# Editing a minibinder against a Bacillaceae glyoxalase-family protein

The target is a glyoxalase/fosfomycin resistance/dioxygenase domain-containing protein from Bacillaceae.

Target sequence: MKTLNIHHVGFEVKSQELTRFIYEKYLGFRTEQYMELEGEKIVFLVNDRLRIELIENGRIDEKGLYEAHICFETDCLQILNEKDVSILEGPIRMGNGWTIVFIEGNNGERIELLKRI

Starting binder: NEELEELKRLFEEARKNFRDVFQKLQNAEVYDDKAYYLYRKLIRISNRAIEMIESGRGTVEEFEKDFKEVKEKGEKLKELIEALIKRKEEEQ

Structure prediction before any mutation:
């Protein structure tokens, strides 16, 4: 694996509008992209160094659980051939030429790998 | 608990159906961000419910709400994917 960079950190949140307030007002983030699915928003916030994905889930407080994932940008997906790597989902090709895969860490954490080309 | 095991089976069946229908989109080489994110959400809800049931956490009522959402949005995912594939075929 020749290069590995953080692409974003993702969070499920109850309200992206409430969550983004501090990031935009005090931490220098701006909206990079958003979309709305069934009244819930998915928002990417960026500043000069960082990208955050906010995934709205109106029922998150009912469960008392927050799910997060880290997305790494890589130029190589050969890790998928390793016998001790558990693939949760993918590979999935995206319209911008990206390929993504979700793998499971040994503690059950969700790790996303993104290959742009 | 029989109710929890039946819910787990239902989530597993739904997850398989979402994977099958999304694979049709991938095979058609049609790429759509909304379909991707809706698919991703449905997979996450299903996986989370299965994991919680297996670990003895949560309640039947919570999982029934989750499954209702999975059914409703799953129908929308299928409709979206069918429309996207039909549009691609008409453009060819």
């Amino acid at each position: 694996m020749k290069t590995l960079n953080i692409h974003h950190v993702g969070f499920e949140v109850k309200s992206q509008e409430l969550t983004r307030f501090i990031y935009e007002k005090y931490l220098g983030f701006r909206t990079e992209q958003y979309m709305e699915l069934e009244g819930e928003k998915i928002v990417f916030l960026v500043n000069d160094r960082l990208r955050i994905e906010l995934i709205e889930n109106g029922r998150i407080d009912e469960k008392g659980l927050y799910e997060a994932h880290i997305c790494f940008e890589t130029d190589c997906l050969q890790i998928l051939n390793e016998k001790d790597v558990s693939i949760l989902e993918g590979p999935i090709r995206m319209g911008n030429g990206w390929t993504i895969v979700f793998i499971e860490g040994n503690n059950g954490e969700r790790i996303e790998l993104l290959k742009r080309i | 608990n029989e109710e929890l095991e039946e819910l787990k089976r239902l989530f597993e069946e739904a997850r398989k159906n979402f994977r099958d229908v999304f694979q049709k989109l991938q095979n058609a080489e049609v790429y759509d961000d909304k379909a991707y994110y809706l698919y991703r959400k449905l997979i996450r809800i299903s996986n989370r419910a299965i994991e919680m049931i297996e670990s003895g956490r949560g309640t039947v009522e919570e999982f029934e709400k989750d499954f209702k959402e999975v059914k409703e949005k799953g129908e929308k995912l299928k409709e979206l994917i069918e429309a996207l594939i039909k549009r691609k075929e008409e453009e060819q």

All structures and outcomes here are computed predictions, with nothing measured in a lab.

## Step 1

The binder's edits are arginine 40 to lysine, arginine 44 to asparagine and arginine 48 to isoleucine, all in helix 2. Arg40 salt-bridges to target Glu53, and the other arginines to target Glu12.

With these edits, predicted binding declines, so the starting design stays. Lys40 packs on target Ile55 and Phe102, Asn44 hydrogen-bonds to Glu12, and Ile48 touches Lys63 and Leu65. Giving up the salt bridges to this acidic patch probably costs more than the new contacts repay.

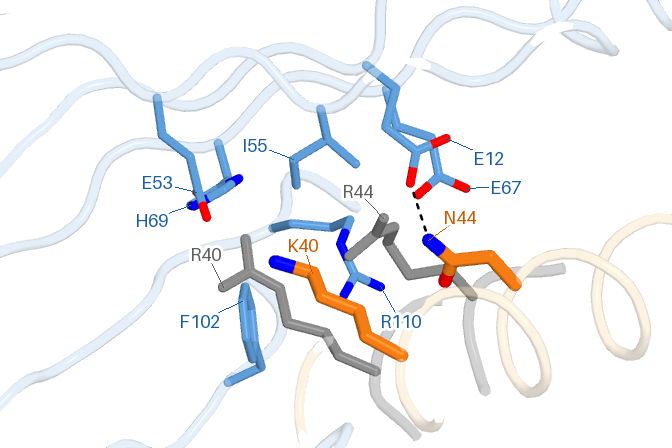
Arginine 40 to lysine and arginine 44 to asparagine near target Glu12, Glu53 and Phe102, with old side chains gray, new ones orange and target residues blue. These views use one predicted model apiece and draw its polar contacts as dashes; a bond that most other predictions lack is treated as absent in the text.

## Step 2

The edits are glutamine 26 to asparagine and tyrosine 31 to phenylalanine. Gln26, in helix 1, packs on target Ile92 and hydrogen-bonds to the Arg93 backbone. Tyr31, in the following loop, lies against target Arg93, Met94 and Gly95.

We'd expect this variant to bind far more weakly than the best design so far. No reliable complex emerges. The shorter amide may miss the backbone, or the tyrosine hydroxyl may matter.

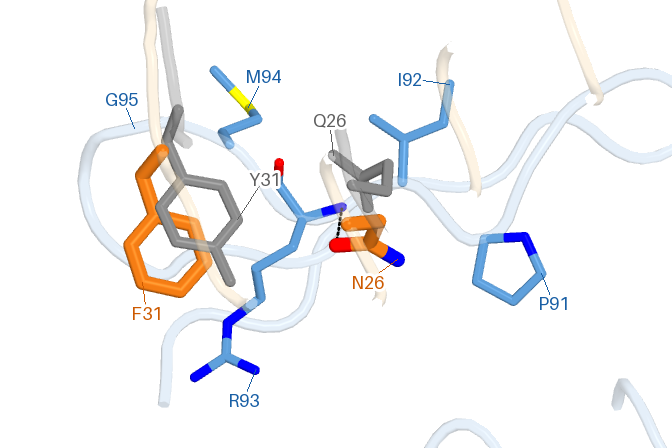
Glutamine 26 to asparagine and tyrosine 31 to phenylalanine beside target Ile92, Arg93 and Met94.

## Step 3

Here tyrosine 31 to methionine comes with glutamate 62 to glutamine. Tyr31 covers target Arg93 to Gly95, while the binder's Glu62, in helix 3, only grazes target Arg59.

Predicted binding is greatly weakened, and the binder again has no dependable placement. Since Glu62 does so little at the interface, losing Tyr31 is the likelier cause.

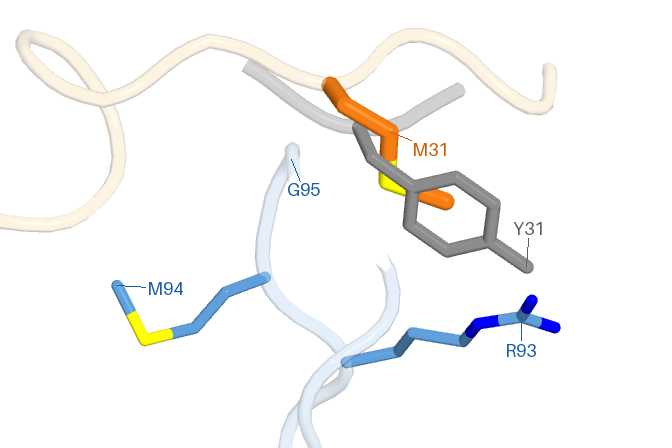
Tyrosine 31 to methionine beside target Arg93, Met94 and Gly95.

## Step 4

This step tries glutamine 26 to histidine and methionine 52 to serine. Gln26 holds the target's Arg93 backbone, whereas Met52, in helix 2, has no consistent partner.

Predicted affinity sinks far below the best design so far, with no trustworthy structure to inspect. A rigid histidine ring may be unable to reproduce glutamine's hydrogen bond, though serine could also destabilize the helix.

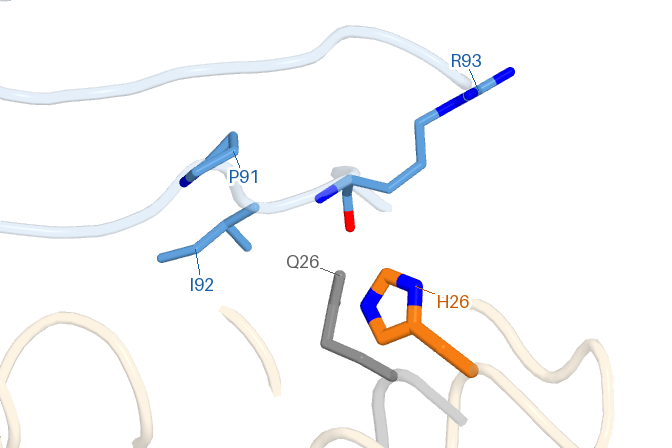
Glutamine 26 to histidine near target Pro91, Ile92 and Arg93.

## Step 5

The edits are lysine 41 to serine and glutamate 51 to lysine, both in helix 2. Lys41 salt-bridges to target Glu40, and Glu51 has no regular contact.

The predicted outcome is a gain in binding, and both edits carry forward. Ser41 hydrogen-bonds to target Glu40, which also picks up a salt bridge from the binder's Arg44. Lys51 pairs with target Glu67, so the charge reversal plausibly adds an anchor.

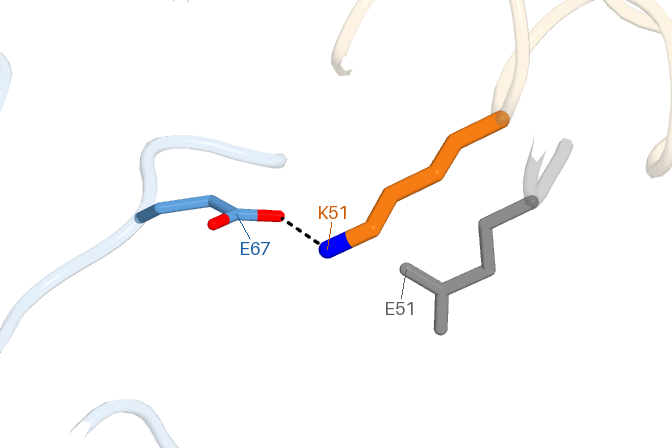
Glutamate 51 to lysine beside target Glu67.

## Step 6

This step combines aspartate 20 to glutamate, tyrosine 37 to methionine and leucine 38 to phenylalanine. Asp20 has no lasting contact, Tyr37 packs on target Met35 and Ile42, and Leu38 on target Glu38.

Together they are predicted to be detrimental and are dropped. Met37 and Phe38 both add packing on target Leu37, while Glu20 still finds no partner. The binder's Lys73 leaves target Glu38, but the contacts don't really explain the loss.

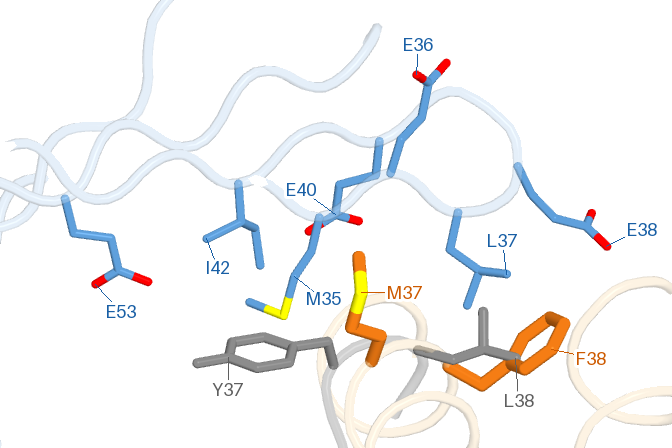
Tyrosine 37 to methionine and leucine 38 to phenylalanine near target Met35, Leu37, Glu38 and Ile42.

## Step 7

Next come phenylalanine 22 to isoleucine and serine 41 to arginine. Phe22, in helix 1, rests on target Ile92, and Ser41 hydrogen-bonds to target Glu40.

When they enter the best design so far, predicted binding declines. Ile22 still touches Ile92, and Arg41 salt-bridges to Glu40, but the binder's Arg19 and Tyr39 lose their polar bonds to target Glu89. Either a smaller residue at 22 or a bulkier one at 41 may shift the binder.

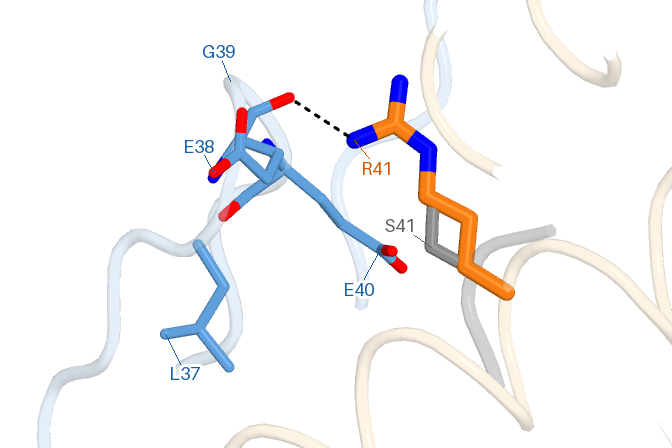
Serine 41 to arginine near target Glu38 and Glu40.

## Step 8

The edits are arginine 48 to valine and lysine 51 to arginine. Arg48 now hydrogen-bonds to target Asn57 and the Arg59 backbone, and Lys51 pairs with target Glu67.

We'd expect much weaker binding than for the best design so far. Arg51 keeps the salt bridge, but Val48 only brushes target Glu12 and Leu65. Valine is the likelier problem, being short and without side-chain hydrogen-bond donors.

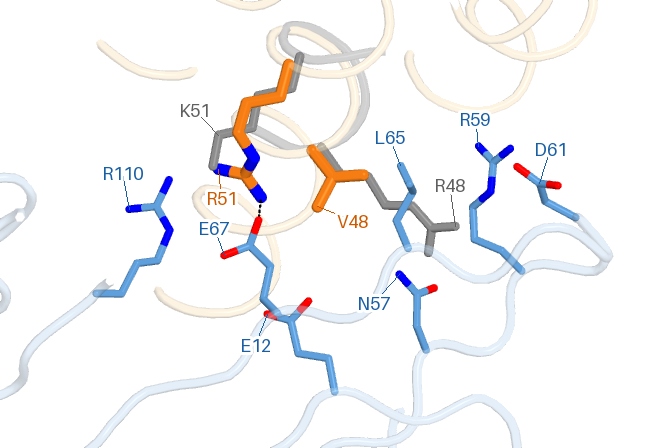
Arginine 48 to valine and lysine 51 to arginine near target Asn57, Arg59 and Glu67.

## Step 9

Here we have leucine 38 to phenylalanine, arginine 40 to methionine and serine 55 to alanine. Leu38 touches target Glu38, Arg40 packs on target Phe102 close to the positive Arg110, and Ser55 has no steady partner.

Predicted binding is improved, and this becomes the best design so far. Phe38 spreads over target Leu37, Glu38 and Glu40, and Met40 packs on Glu89 and Phe102. Ala55 remains uninvolved. Methionine probably relieves charge repulsion while keeping the packing. Phe38 also appeared in step 6, so its own share is unclear.

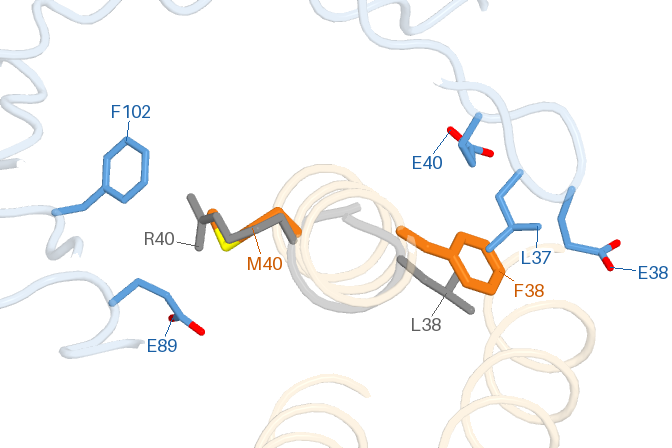
Leucine 38 to phenylalanine and arginine 40 to methionine near target Leu37, Glu89 and Phe102.

## Step 10

The edits are glutamine 26 to leucine, aspartate 66 to threonine and lysine 76 to glutamine. Gln26 bonds to the target's Arg93 backbone. In helix 3, Asp66 touches target Arg59 and Lys76 touches target Glu38.

Predicted affinity falls well below the best design so far. Leu26 keeps the packing on target Ile92 but cannot make the hydrogen bond. Thr66 moves to Ile60, and Gln76 hardly reaches Glu38. Together with steps 2 and 4, this suggests position 26 needs both glutamine's length and its amide.

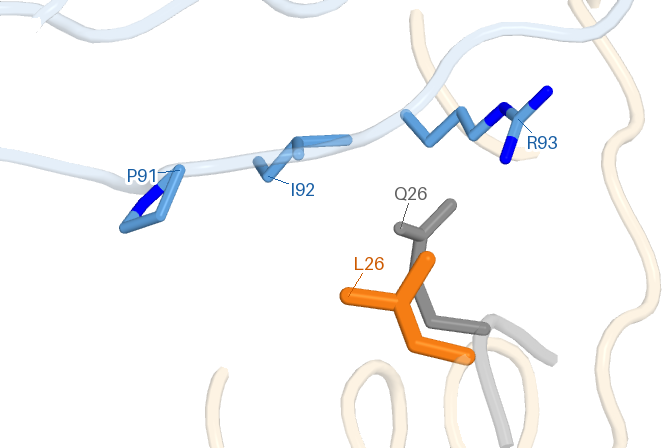
Glutamine 26 to leucine near target Ile92 and Arg93.

## Step 11

This step pairs tyrosine 39 to leucine with arginine 48 to phenylalanine. Tyr39 hydrogen-bonds to target Glu89, while Arg48 bonds to the target's Arg59 backbone and packs on Ile60.

The predicted result is a loss of binding. Phe48 settles against target Arg59, Ile60 and Tyr66, but Leu39 loses contact, and the binder's Gln26 lets go of Ile92 and Arg93. Aromatic packing apparently doesn't make up for the missing polar bonds.

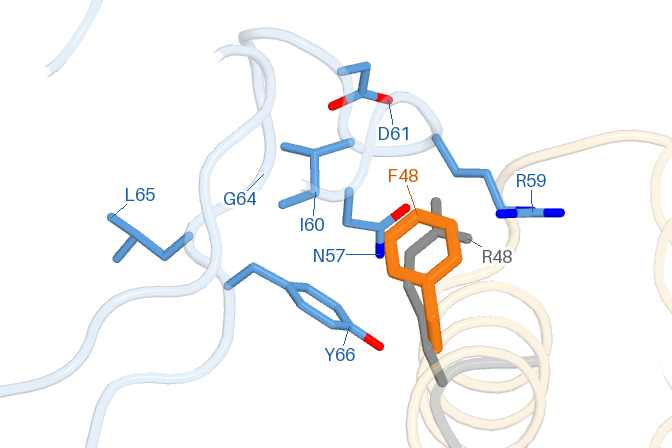
Arginine 48 to phenylalanine near target Arg59, Ile60 and Tyr66.

## Step 12

The edits, all in helix 2, are lysine 34 to arginine, phenylalanine 38 to methionine and serine 41 to histidine. Lys34 packs on target Met35, Phe38 on Leu37, Glu38 and Glu40, and Ser41 on Glu40.

The set is predicted to hurt binding. Arg34 shifts to target Leu37, Met38 retains only Glu38, and His41 hydrogen-bonds to Glu40. The binder's Met40 also comes away from target Glu89 and Phe102, so reduced packing may be responsible.

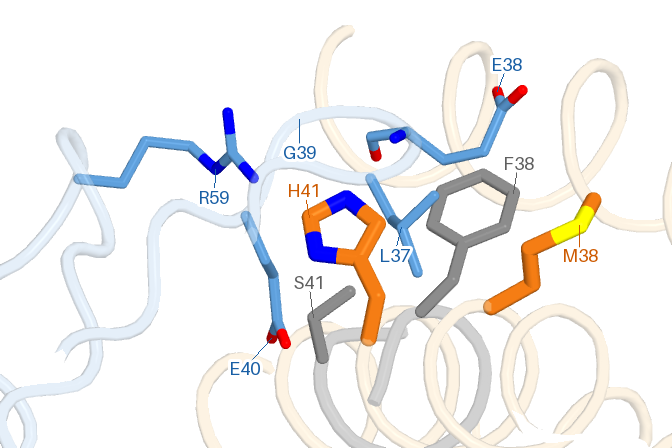
Phenylalanine 38 to methionine and serine 41 to histidine near target Leu37, Glu38 and Glu40.

## Step 13

Next are tyrosine 37 to tryptophan, asparagine 47 to tyrosine and arginine 48 to leucine. Tyr37 packs on target Met35, Ile42 and Phe44, Asn47 skims target Arg110, and Arg48 holds the target's Arg59 backbone.

With these edits, predicted binding declines sharply. Trp37 keeps the same partners and Tyr47 leans on Arg110, but Leu48 makes only glancing contacts, and the binder's Lys51 loses its salt bridge to target Glu67. Once again, a nonpolar residue at 48 seems unable to secure the target's loop.

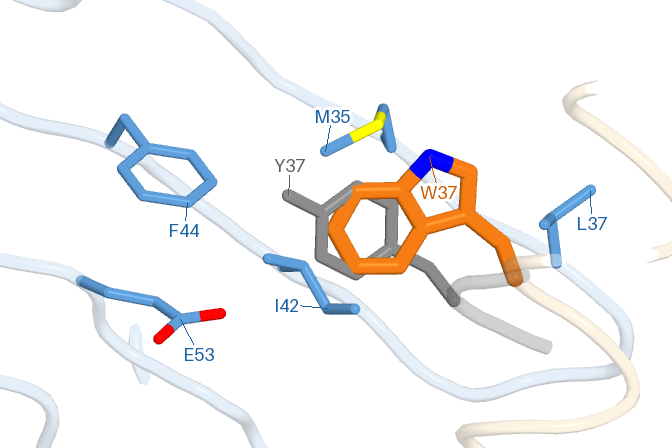
Tyrosine 37 to tryptophan near target Met35, Ile42 and Phe44.

## Step 14

The edits are tyrosine 37 to methionine, methionine 52 to leucine and aspartate 66 to alanine. Tyr37 sits on target Met35, Ile42 and Phe44, Met52 just reaches target Asp61, and Asp66 touches target Arg59.

We'd expect stronger binding than for the best design so far, and all three are kept. Met37 lies along target Met35 to Leu37, Glu40 and Ile42. Leu52 packs on target Ile60, Glu62 and Leu65, and Ala66 on Arg59 and Ile60. Since Met37 was also in step 6, the gain may come mainly from nonpolar packing around Ile60.

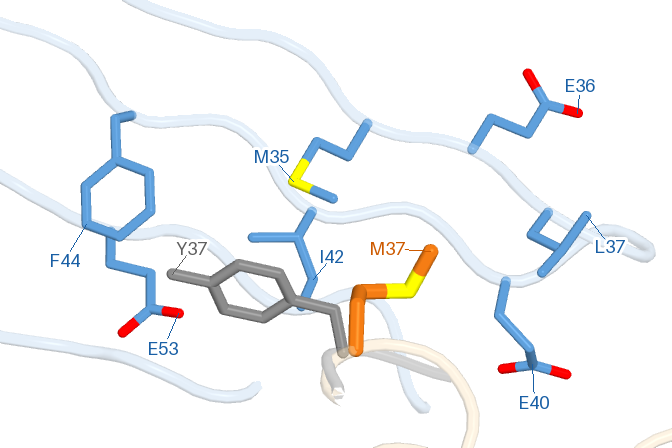
Tyrosine 37 to methionine near target Met35, Leu37 and Ile42.

## Step 15

This step tries lysine 34 to glutamate and methionine 40 to leucine. Lys34 packs on target Met35, and Met40 on target Glu89 and Phe102.

Predicted binding is weakened, so neither is kept. Glu34 moves to target Leu37, and Leu40 merely grazes Ile92. Leucine probably lacks the reach for Phe102, and an extra negative charge near the target's glutamates may add to the cost.

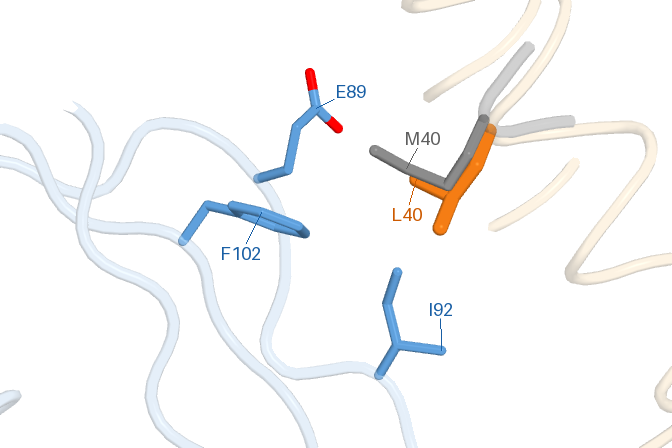
Methionine 40 to leucine near target Glu89, Ile92 and Phe102.

## Step 16

The edits are tyrosine 31 to arginine, tyrosine 39 to arginine and methionine 40 to phenylalanine. Tyr31 packs on target Arg93 and Met94, Tyr39 bonds to Glu89, and Met40 touches Glu89 and Phe102.

Predicted affinity drops far below the best design so far, and no convincing complex forms. Any of the edits could contribute, but the same collapse accompanies every replacement of Tyr31 tried.

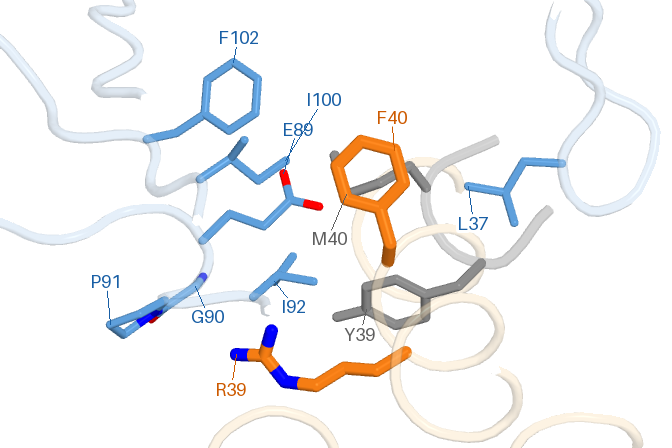
Methionine 40 to phenylalanine and tyrosine 39 to arginine near target Glu89, Ile92 and Phe102.

## The best design and what this target favors

The best design overall comes from step 14 and includes the edits of steps 5 and 9. It has a confidently modelled interface and is predicted to bind far better than the start.

Final binder: NEELEELKRLFEEARKNFRDVFQKLQNAEVYDDKAYMFYMSLIRISNRAIKLIEAGRGTVEEFEKAFKEVKEKGEKLKELIEALIKRKEEEQ

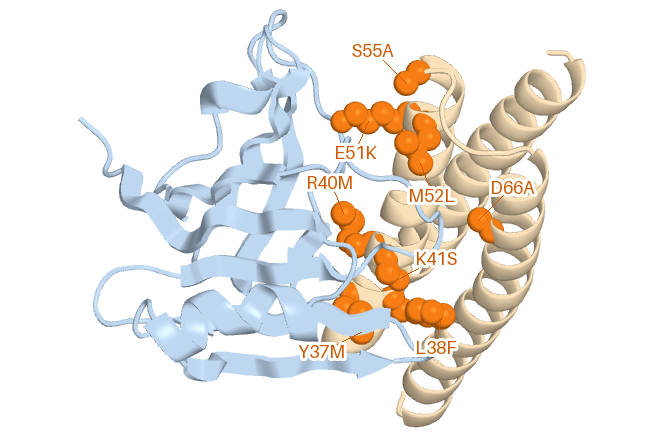
The final complex, with the target pale blue, the binder pale orange and side chains that differ from the start as orange spheres.

Edits always came in groups, so single-position preferences are inferences. The predictions favor keeping the binder's Gln26 and Tyr31 against target Ile92 to Met94, supported by aromatic Phe22 and the unedited Tyr36, with Tyr39 bonding to target Glu89.

Along helix 2, they favor methionine at 40 to reach target Phe102, Met37 and Phe38 around target Leu37, and a small serine at 41. Arg44 and Lys51 supply positive charges for target Glu12 and Glu67. At the target's loop from Arg59 to Tyr66, they favor Arg48 for backbone hydrogen bonds, with nonpolar Leu52 and Ala66 against Ile60.

The predictions argue against replacing Gln26 or Tyr31, even conservatively, and against nonpolar residues at 48, bulky ones at 41, or branched or aromatic ones at 40.